A lone tryptophan, set in a helix among leucines, prolines and arginines, distinguishes this site on methylated-DNA--protein-cysteine methyltransferase, a DNA repair protein from teleost fish. The binder is an antibody Fv, with its heavy chain (HC) and light chain (LC) each numbered sequentially. All structures and binding effects here are computed by a model, not measured in a laboratory.

Target: MRRKALAMDEEAKPKLFRTGREMKRRRGGEGESQCTQKTISLQSPLGTIQVRGCEAGVHTIRLLMDVAPAERNDQGPGSCEVIDGSAGAGPELLRCVDWLRDYFRDPGAAGGPLLPRLHHPTLRGDSFSSRVLRTLLQEVRFGETVSYKRLAEMAGNPRAVRAVGGAMRRNPVPLVIPSHRVVPSSGPSGAYMGGRGNHLKVWLLAHERPGG

Starting design, the first parent sequence: VH: EVQLQESGPSLVKPSQTLSLTCSVTGDPLSLFDWSWIRKFPGNKLEYMGYISYNGNTYYHPSLKSRISITRDTSKNQHYLQLSSVTTEDTATYYCANQAGEYWGEGTLVTVSA VL: DIVLTQSPATLSVTPGDSVSLSCRASQSVSNKLHWYQQKSHESPRLLIKYADMRVSGIPSRFSGSGSGTDFTLSINSVETEDFGMYFCQQSNSYPLTFGGGTKLEIK

Predicted complex (target, then binder):
């Protein structure tokens, strides 16, 4: 049985006994203050993946980087399986699990799995970061790559290359929104997750390489 | 606040191509997989196919030789084309997201000489 | 193709009655069975997804149950706005298919 109180930082109801002021610099997305979030943990060729979200959709995907990625040519299955948290999980989290399983096992199958709904404030609205992430999701397919400069152009501001890099670093749902496919125009594959995930980016690009 | 609206002709002659447009408003992310469903006289529903958020398509096997679903992400529109229609294609046509959460109002298309 | 058989074809009831609508699949669809309502001159409305998950905004008098091949939509204390067609739909296997529907009508 178990822990439940941890998930109840705030249910949607403000505390009447607290008089602290709300922060004005930043707002959560539409459902942050009202969302009851759940977490599913999966094992994968990249180590542990955590999918967190609510009934409205997936909020975040975290790559914990707790083990080295599996070898690309490993004869074992490229499996992605639930370790914990699936009991009582809503359909969008489960859809995300199915999406991840297909990504590692049989990417590019015709029809593909259904995209889970995404419910993170960075992905809502019409900010440049939102346009960058949406453009990346819609236009850069499995096995393709795009330069930071080209993605800035596609998202409507060819001068905003550094902002594209910021959007990649703050991508709340890696893998589903494929920031690993954004690479420098020349040189190595570039940084991933602030530099700590560079080896994951190399693995992901190799996983998606044609013939490979 | 997501809204879908079908548009296109209400009458099509046999052997012609039926072309419909689905216009989507209220979804700035444009990340849904978009489906076409039709309802025949007699209340039979048929799932015709979809186009995914990244442009991949699936078509019902019985329609595969005659159907095309395409999109224009800049206009938030997706399109159905069904070639070589017969009177058996008379139905109300709906666009919807793949999960069935949002539906257009539907448009009746009659195929007759 | 997975055939979904809905029964009864028509169900006549008085407001306030409680009813159950059946959907049987020709092979297992796991929990990937969804229920829609369609009233005259309206588009389908999703009521229940994944066998038992009520969609936000759907009244609590609607509930779903079942798994595998046998599924039930229950309406506790039918209201006048509930009359219309009810369809089940499976998303386990392509092609995606609908049941033939159950008409819920006033007695």
């Amino acid at each position: 049985m178990r822990r439940k109180a941890l998930a109840m930082d705030e249910e949607a109801k403000p505390k009447l006994f607290r008089t602290g002021r709300e922060m004005k610099r930043r707002r959560g997305g539409e459902g942050e203050s009202q969302c009851t979030q759940k977490t599913i943990s999966l094992q994968s060729p990249l180590g542990t993946i955590q999918v967190r979200g609510c009934e409205a959709g997936v909020h975040t995907i975290r790559l914990l980087m707790d083990v080295a990625p599996a070898e690309r040519n490993d004869q074992g299955p490229g499996s992605c399986e639930v370790i914990d948290g699936s009991a009582g999980a809503g359909p969008e989290l489960l859809r995300c699990v199915d999406w991840l399983r297909d990504y590692f096992r049989d990417p590019g199958a015709a029809g593909g799995p259904l995209l889970p709904r995404l419910h993170h404030p960075t992905l809502r609205g019409d900010s440049f970061s939102s346009r960058v992430l949406r453009t990346l999701l819609q236009e850069v397919r499995f096995g393709e790559t795009v330069s930071y400069k080209r993605l800035a152009e596609m998202a409507g501001n060819p001068r905003a290359v550094r902002a594209v890099g910021g959007a990649m670093r703050r991508n709340p749902v890696p893998l589903v929104i494929p920031s690993h496919r954004v690479v420098p125009s020349s040189g190595p594959s570039g940084a991933y997750m602030g530099g700590r995930g560079n080896h994951l980016k190399v693995w992901l690009l190799a996983h998606e390489r044609p013939g490979g | 606040e997501v809204q879908l609206q079908e548009s296109g002709p209400s009458l099509v002659k046999p052997s012609q191509t039926l072309s419909l447009t689905c216009s989507v408003t209220g979804d700035p992310l444009s990340l849904f997989d978009w489906s076409w469903i039709r309802k025949f006289p007699g209340n039979k529903l048929e799932y015709m196919g979809y186009i995914s958020y990244n442009g991949n398509t699936y078509y019902h096997p019985s329609l595969k030789s005659r159907i095309s679903i395409t999109r224009d992400t800049s206009k938030n529109q997706h399109y159905l084309q069904l070639s070589s229609v017969t009177t058996e294609d008379t139905a109300t046509y709906y666009c919807a997201n793949q999960a069935g959460e949002y539906w257009g109002e539907g448009t009746l298309v009659t195929v007759s000489a | 193709d997975i055939v979904l058989t809905q029964s009864p074809a028509t169900l006549s009831v008085t407001p306030g009655d409680s009813v159950s609508l059946s959907c049987r699949a020709s092979q297992s669809v796991s929990n990937k069975l969804h229920w829609y309502q369609q009233k005259s001159h309206e588009s389908p409305r999703l009521l229940i997804k994944y066998a038992d998950m009520r969609v936000s905004g759907i009244p609590s008098r609607f509930s779903g149950s079942g798994s595998g091949t046998d599924f039930t939509l229950s309406i506790n204390s039918v209201e006048t706005e509930d009359f219309g067609m009810y369809f089940c739909q499976q998303s386990n296997s392509y092609p995606l298919t609908f049941g033939g529907g159950t008409k819920l009508e006033i007695k």

Q: HC L29 and F32 in CDR-H1 rest against target R134 and R117 respectively, and LC Y50 in CDR-L2 against target P91. What follows from HC L29→R + HC F32→S + LC Y50→D?

A: Predicted affinity falls steeply, and no reliable pose emerges. Losing so much nonpolar surface may be responsible, but no single replacement can be blamed.

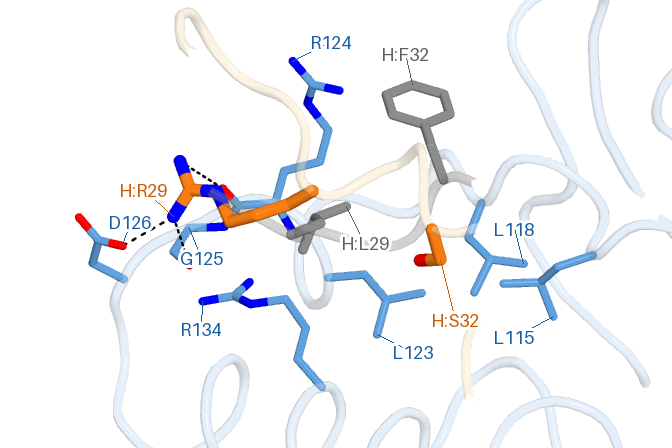
HC L29→R + F32→S near target L118, L123 and R134, with old side chains gray, new ones orange and target residues blue. Only one of the repeated predictions is pictured each time, with dashes for its possible hydrogen bonds; the discussion ignores those that don't recur across predictions.

Q: HC E101 in CDR-H3 forms a salt bridge with target R117 but lies near the like-charged target E92. How does HC E101→G fare?

A: It ranks far worse, with no dependable placement. The salt bridge probably outweighs the repulsion, and glycine may also loosen the loop.

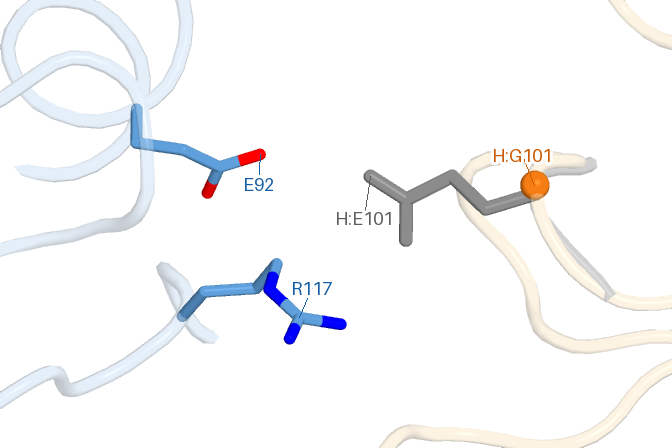
HC E101→G laid onto the parent's pose, with target E92 and R117.

Q: LC Y50 leans on target P91. What does LC Y50→D do alone?

A: It is predicted to be advantageous and becomes the parent sequence. The aspartate makes no lasting contact, but the binder shifts and HC framework residue R71 gains a salt bridge with target E139. The benefit may come from that repositioning.

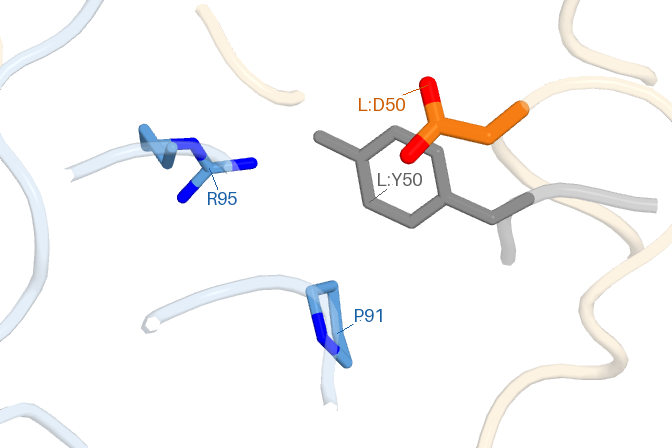
LC Y50→D with target P91 and R95.

Q: HC L31 packs against target L115, L137 and Q138, HC Y50 in CDR-H2 hydrogen-bonds to the target G111 backbone, and LC Y94 in CDR-L3 grazes target A110. What about HC L31→P + HC Y50→F + LC Y94→F?

A: The variant is predicted to be tolerated, ranking about level, so the parent stays. Proline keeps the leucine's contacts, neither phenylalanine touches the target steadily, and a hydrogen bond from the HC S30 backbone to target Q138 disappears. Both tyrosine hydroxyls appear dispensable in this pose.

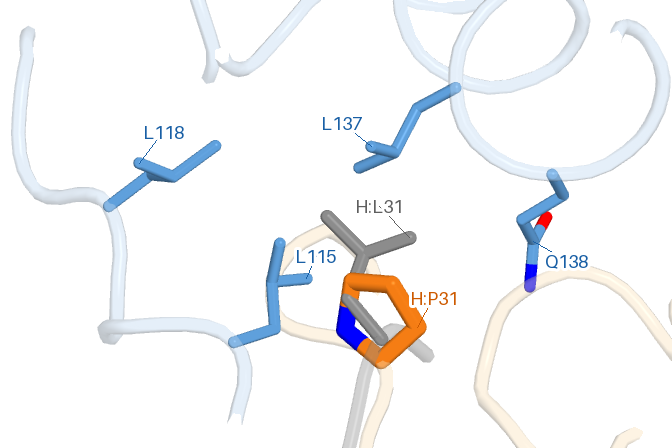
HC L31→P with target L115, L118, L137 and Q138.

Q: HC Y53 in CDR-H2 lies against target L115 and L137. What is the effect of HC Y53→M?

A: The variant is far less likely to bind, by the model, which cannot place it convincingly. Methionine is hydrophobic, so the position probably needs something more, such as tyrosine's rigid ring or its hydroxyl.

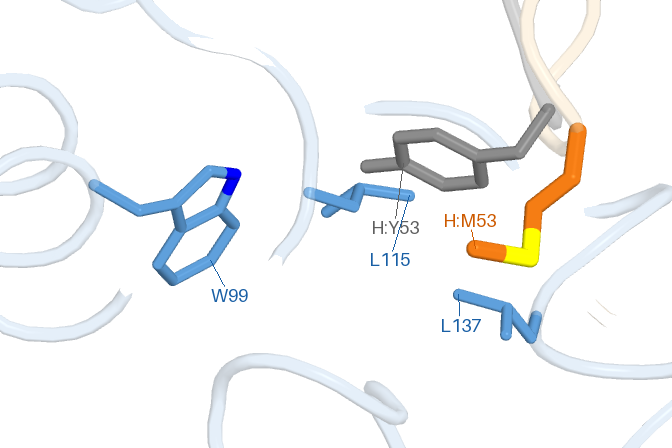
HC Y53→M with target W99, L115 and L137.

Q: Near Y53 and its leucine partners, HC G55 brushes target R141, while HC Q98 in CDR-H3 packs against target L114. How does HC Y53→M + G55→W + Q98→I compare?

A: It scores far below the parent, and its pose is uncertain. Y53→M alone could account for this, so the other replacements show only that they do not rescue it.

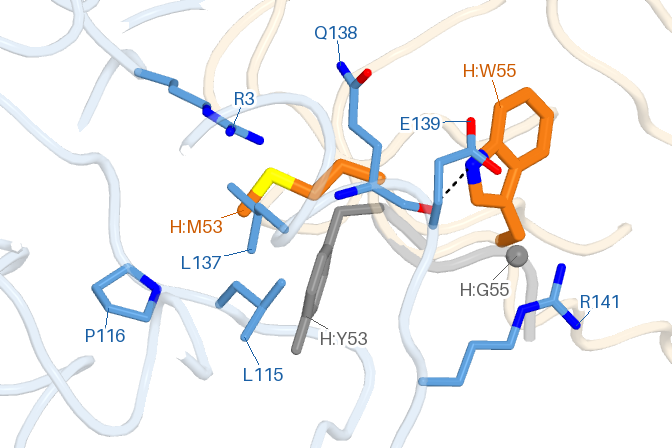
HC Y53→M + G55→W with target L115, L137 and R141.

Q: HC L29 now nestles among target L118, L123 and R134. What comes of HC L29→V?

A: The change is predicted to be severely damaging, leaving no trustworthy pose. The shorter, beta-branched valine may fail to reach these partners or may distort CDR-H1.

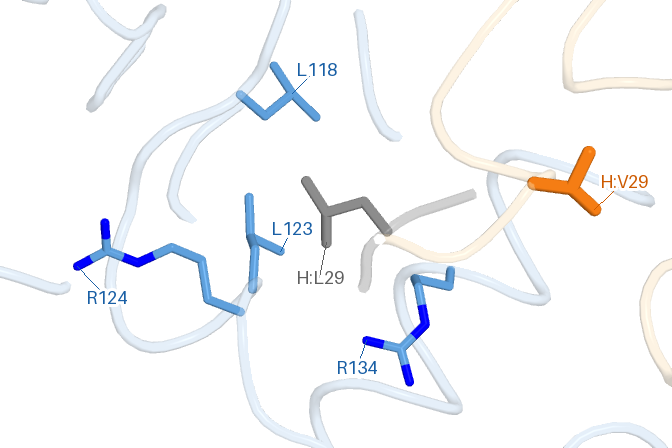
HC L29→V laid onto the parent's pose, with target L118, L123 and R134.

Q: The HC S30 backbone hydrogen-bonds to target Q138, HC A99 in CDR-H3 skims target R95 and L114, and LC D50 has no steady partner. What happens with HC S30→N + HC A99→G + LC D50→Y?

A: Predicted affinity rises, and all three replacements are carried forward. In a shifted pose, HC N30 lies against target L118 and hydrogen-bonds to its backbone, while HC G99 just reaches target R117. The restored LC Y50 meets target P91 and hydrogen-bonds to target R95.

HC F32 now settles against target L115, R134 and L137, as HC L29 leaves target L118 and L123 and HC L31 leaves target L137. Seating that ring may explain the gain, though no replacement earns individual credit. The best residue at LC 50 seems to depend on the pose.

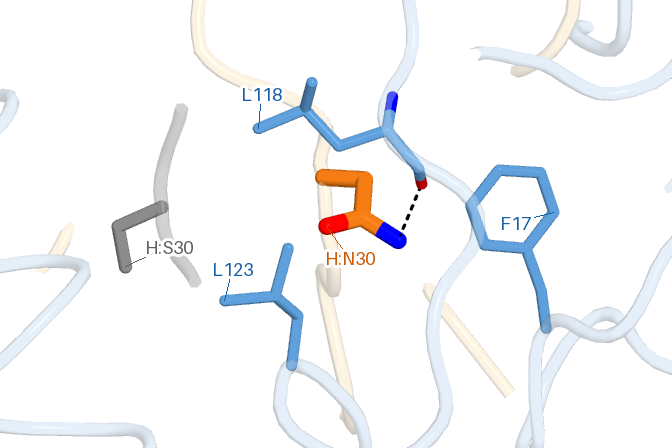
HC S30→N, with the old binder laid onto the new pose, near target F17, L118 and L123.

Q: HC Y50 now packs against target L114. Where does HC Y50→F rank?

A: It ranks better and becomes the parent sequence. The ring keeps its contact, the pose adjusts, and HC D33 also reaches target L114. Removing a hydroxyl plausibly suits this nonpolar neighbor. The same replacement was part of a neutral variant earlier, when the tyrosine instead bonded to target G111.

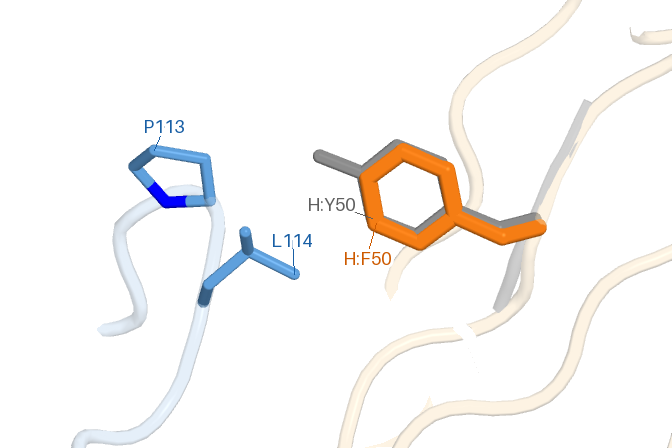
HC Y50→F with target P113 and L114.

Q: HC S52 in CDR-H2 only grazes target P113. What does HC S52→Y bring?

A: Predicted affinity is essentially unchanged, and the parent is kept. The binder moves, with the tyrosine lying against target G111 and L114 and hydrogen-bonding to the target G112 backbone. Why these added contacts bring no gain is unclear.

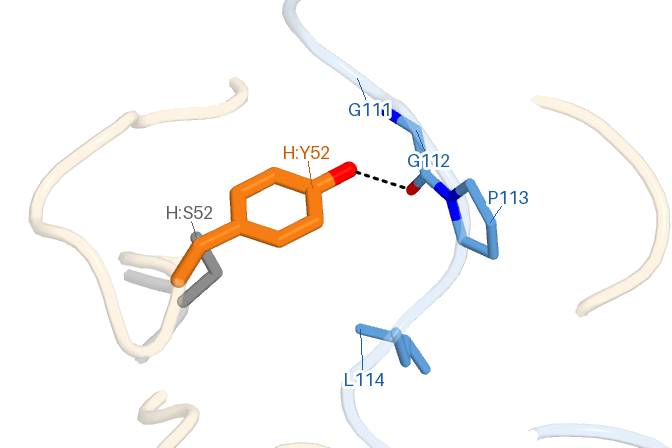
HC S52→Y with target G111, G112, P113 and L114.

Q: HC D33 and F50 both touch target L114, while HC Y53 contacts target L115 and L137 and hydrogen-bonds to target W99. How does HC D33→G + F50→N + Y53→H fare?

A: It scores below the parent. Glycine and asparagine let go of target L114, and histidine keeps the leucine contacts without the bond to W99. As the binder shifts, HC N54 packs against target R141, HC T73 loses target Q138 and E139, and HC E101 trades target R117 for R95, nearing E92. Any of these losses could contribute.

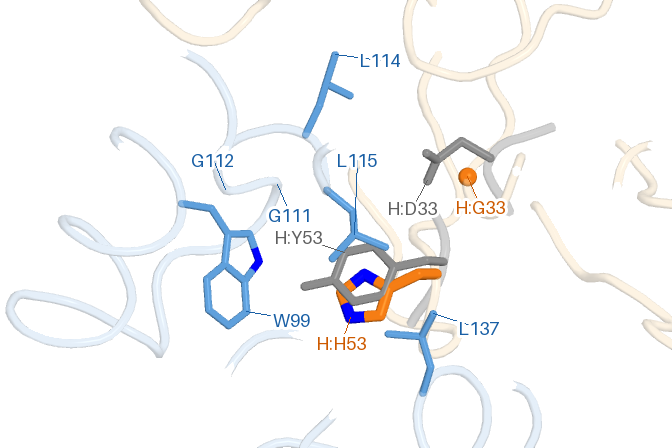
HC Y53→H + D33→G with target W99, L114, L115 and L137.

Q: HC F32 sits among target L115, R134, L137 and Q138. What follows from HC F32→L?

A: Predicted affinity drops sharply. The leucine ends up against target R117, HC L31 takes over target L115 and L137, and HC N30 swaps its hydrogen bond to target L118 for one to Q138. Leucine apparently cannot fill the space as the broad, flat ring does.

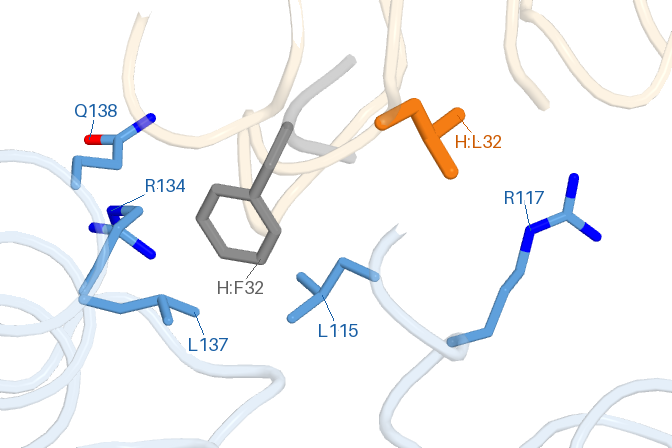
HC F32→L with target L115, R117, R134, L137 and Q138.

Q: HC F32 and Y53 share target L115 and L137, Y53 bonds to target W99, and HC E101 pairs with target R117. What about HC F32→W + Y53→L + E101→Q?

A: The variant ranks much worse and lacks a credible pose. Tryptophan may be too bulky, leucine cannot bond to W99, and glutamine has no charge for a salt bridge, but these effects cannot be separated.

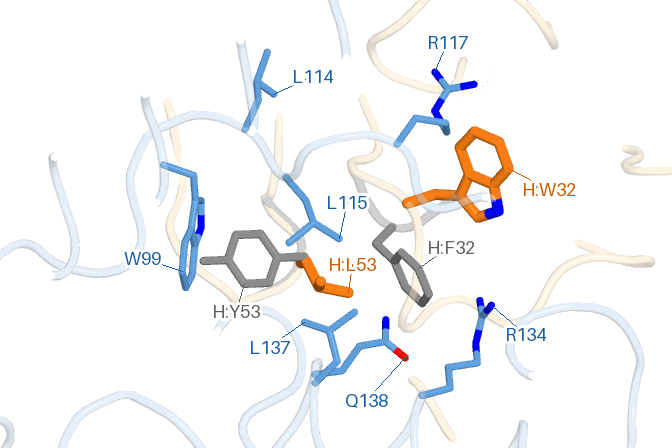
HC Y53→L + F32→W laid onto the parent's pose, with target W99, L115 and L137.

Q: HC L29 rests against target R124, HC L31 brushes target R117, and HC D33 contacts target L114. What is the result of HC L29→R + L31→K + D33→G?

A: By the model, binding becomes much less likely, and no pose is reliable. Adding positive charges and removing a negative one beside target arginines may cause repulsion.

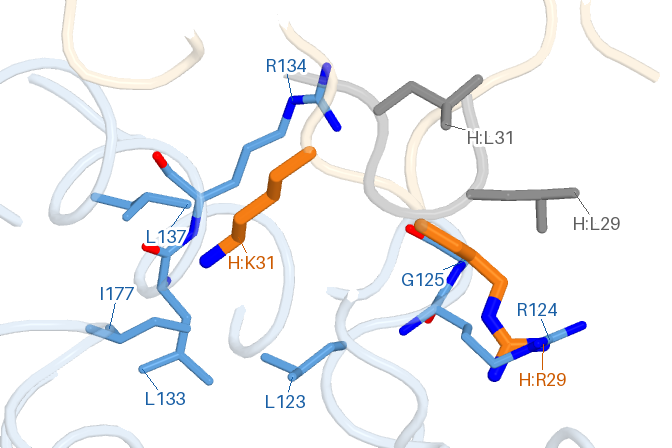
HC L29→R + L31→K laid onto the parent's pose, with target L123, R124 and R134.

Q: HC L31 lightly touches target R117, HC F32 sits among target L115, R134, L137 and Q138, and HC Y53 shares those leucines and bonds to target W99. How does HC L31→P + F32→L + Y53→H compare?

A: It is predicted to be heavily damaging. Proline skims target L115 and R117, leucine retains only Q138, and histidine holds the leucines but not W99. In the shifted pose, HC D33 and F50 lose target L114 and HC E101 loses target R117, despite a new salt bridge between HC R71 and target E139. F32→L, costly alone, may be explanation enough.

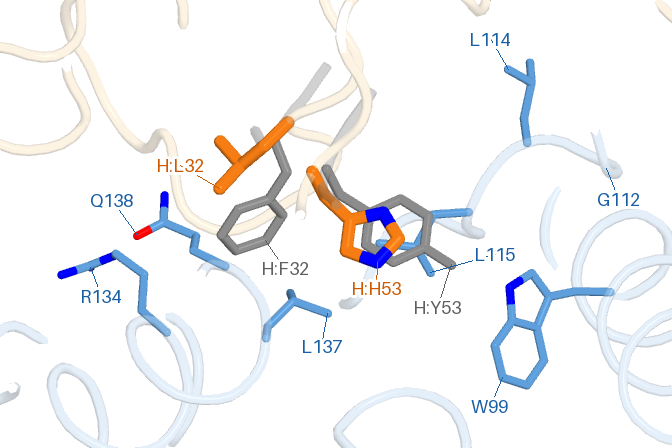
HC Y53→H + F32→L with target W99, L115, L137 and Q138.

The best design overall carries HC S30→N + Y50→F + A99→G, with LC Y50 restored. It ranks far better than the start, and its modelled interface is confident.

Final design: VH: EVQLQESGPSLVKPSQTLSLTCSVTGDPLNLFDWSWIRKFPGNKLEYMGFISYNGNTYYHPSLKSRISITRDTSKNQHYLQLSSVTTEDTATYYCANQGGEYWGEGTLVTVSA VL: DIVLTQSPATLSVTPGDSVSLSCRASQSVSNKLHWYQQKSHESPRLLIKYADMRVSGIPSRFSGSGSGTDFTLSINSVETEDFGMYFCQQSNSYPLTFGGGTKLEIK

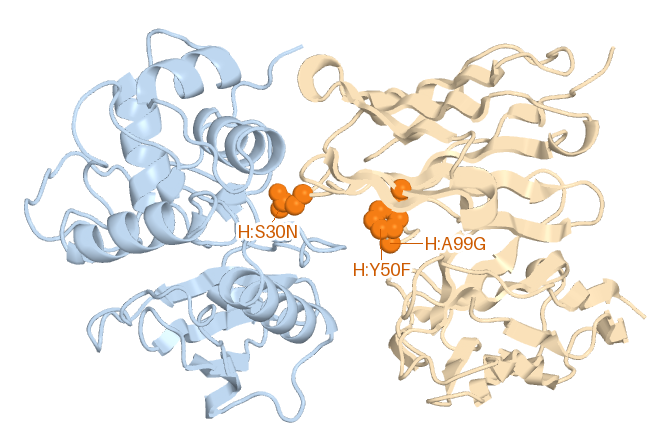
The final complex, with the target pale blue, the binder pale orange and side chains that differ from the start as orange spheres.

The predictions favor aromatic rings against the target's leucines: phenylalanine at HC 32 and tyrosine at HC 53 on L115 and L137, the tyrosine also bonding to W99, and phenylalanine at HC 50 on L114. They also favor leucine at HC 29 and glutamate at HC 101, opposite target R117. Asparagine at HC 30, bonding to the target L118 backbone, and tyrosine at LC 50, meeting target P91 and R95, suit the final pose, though they arrived together with HC G99.

The model argues against non-aromatic substitutes at HC 32 or 53, shortening HC 29 and removing the acid at HC 101. On evidence from combined replacements only, it also disfavors added positive charge in CDR-H1.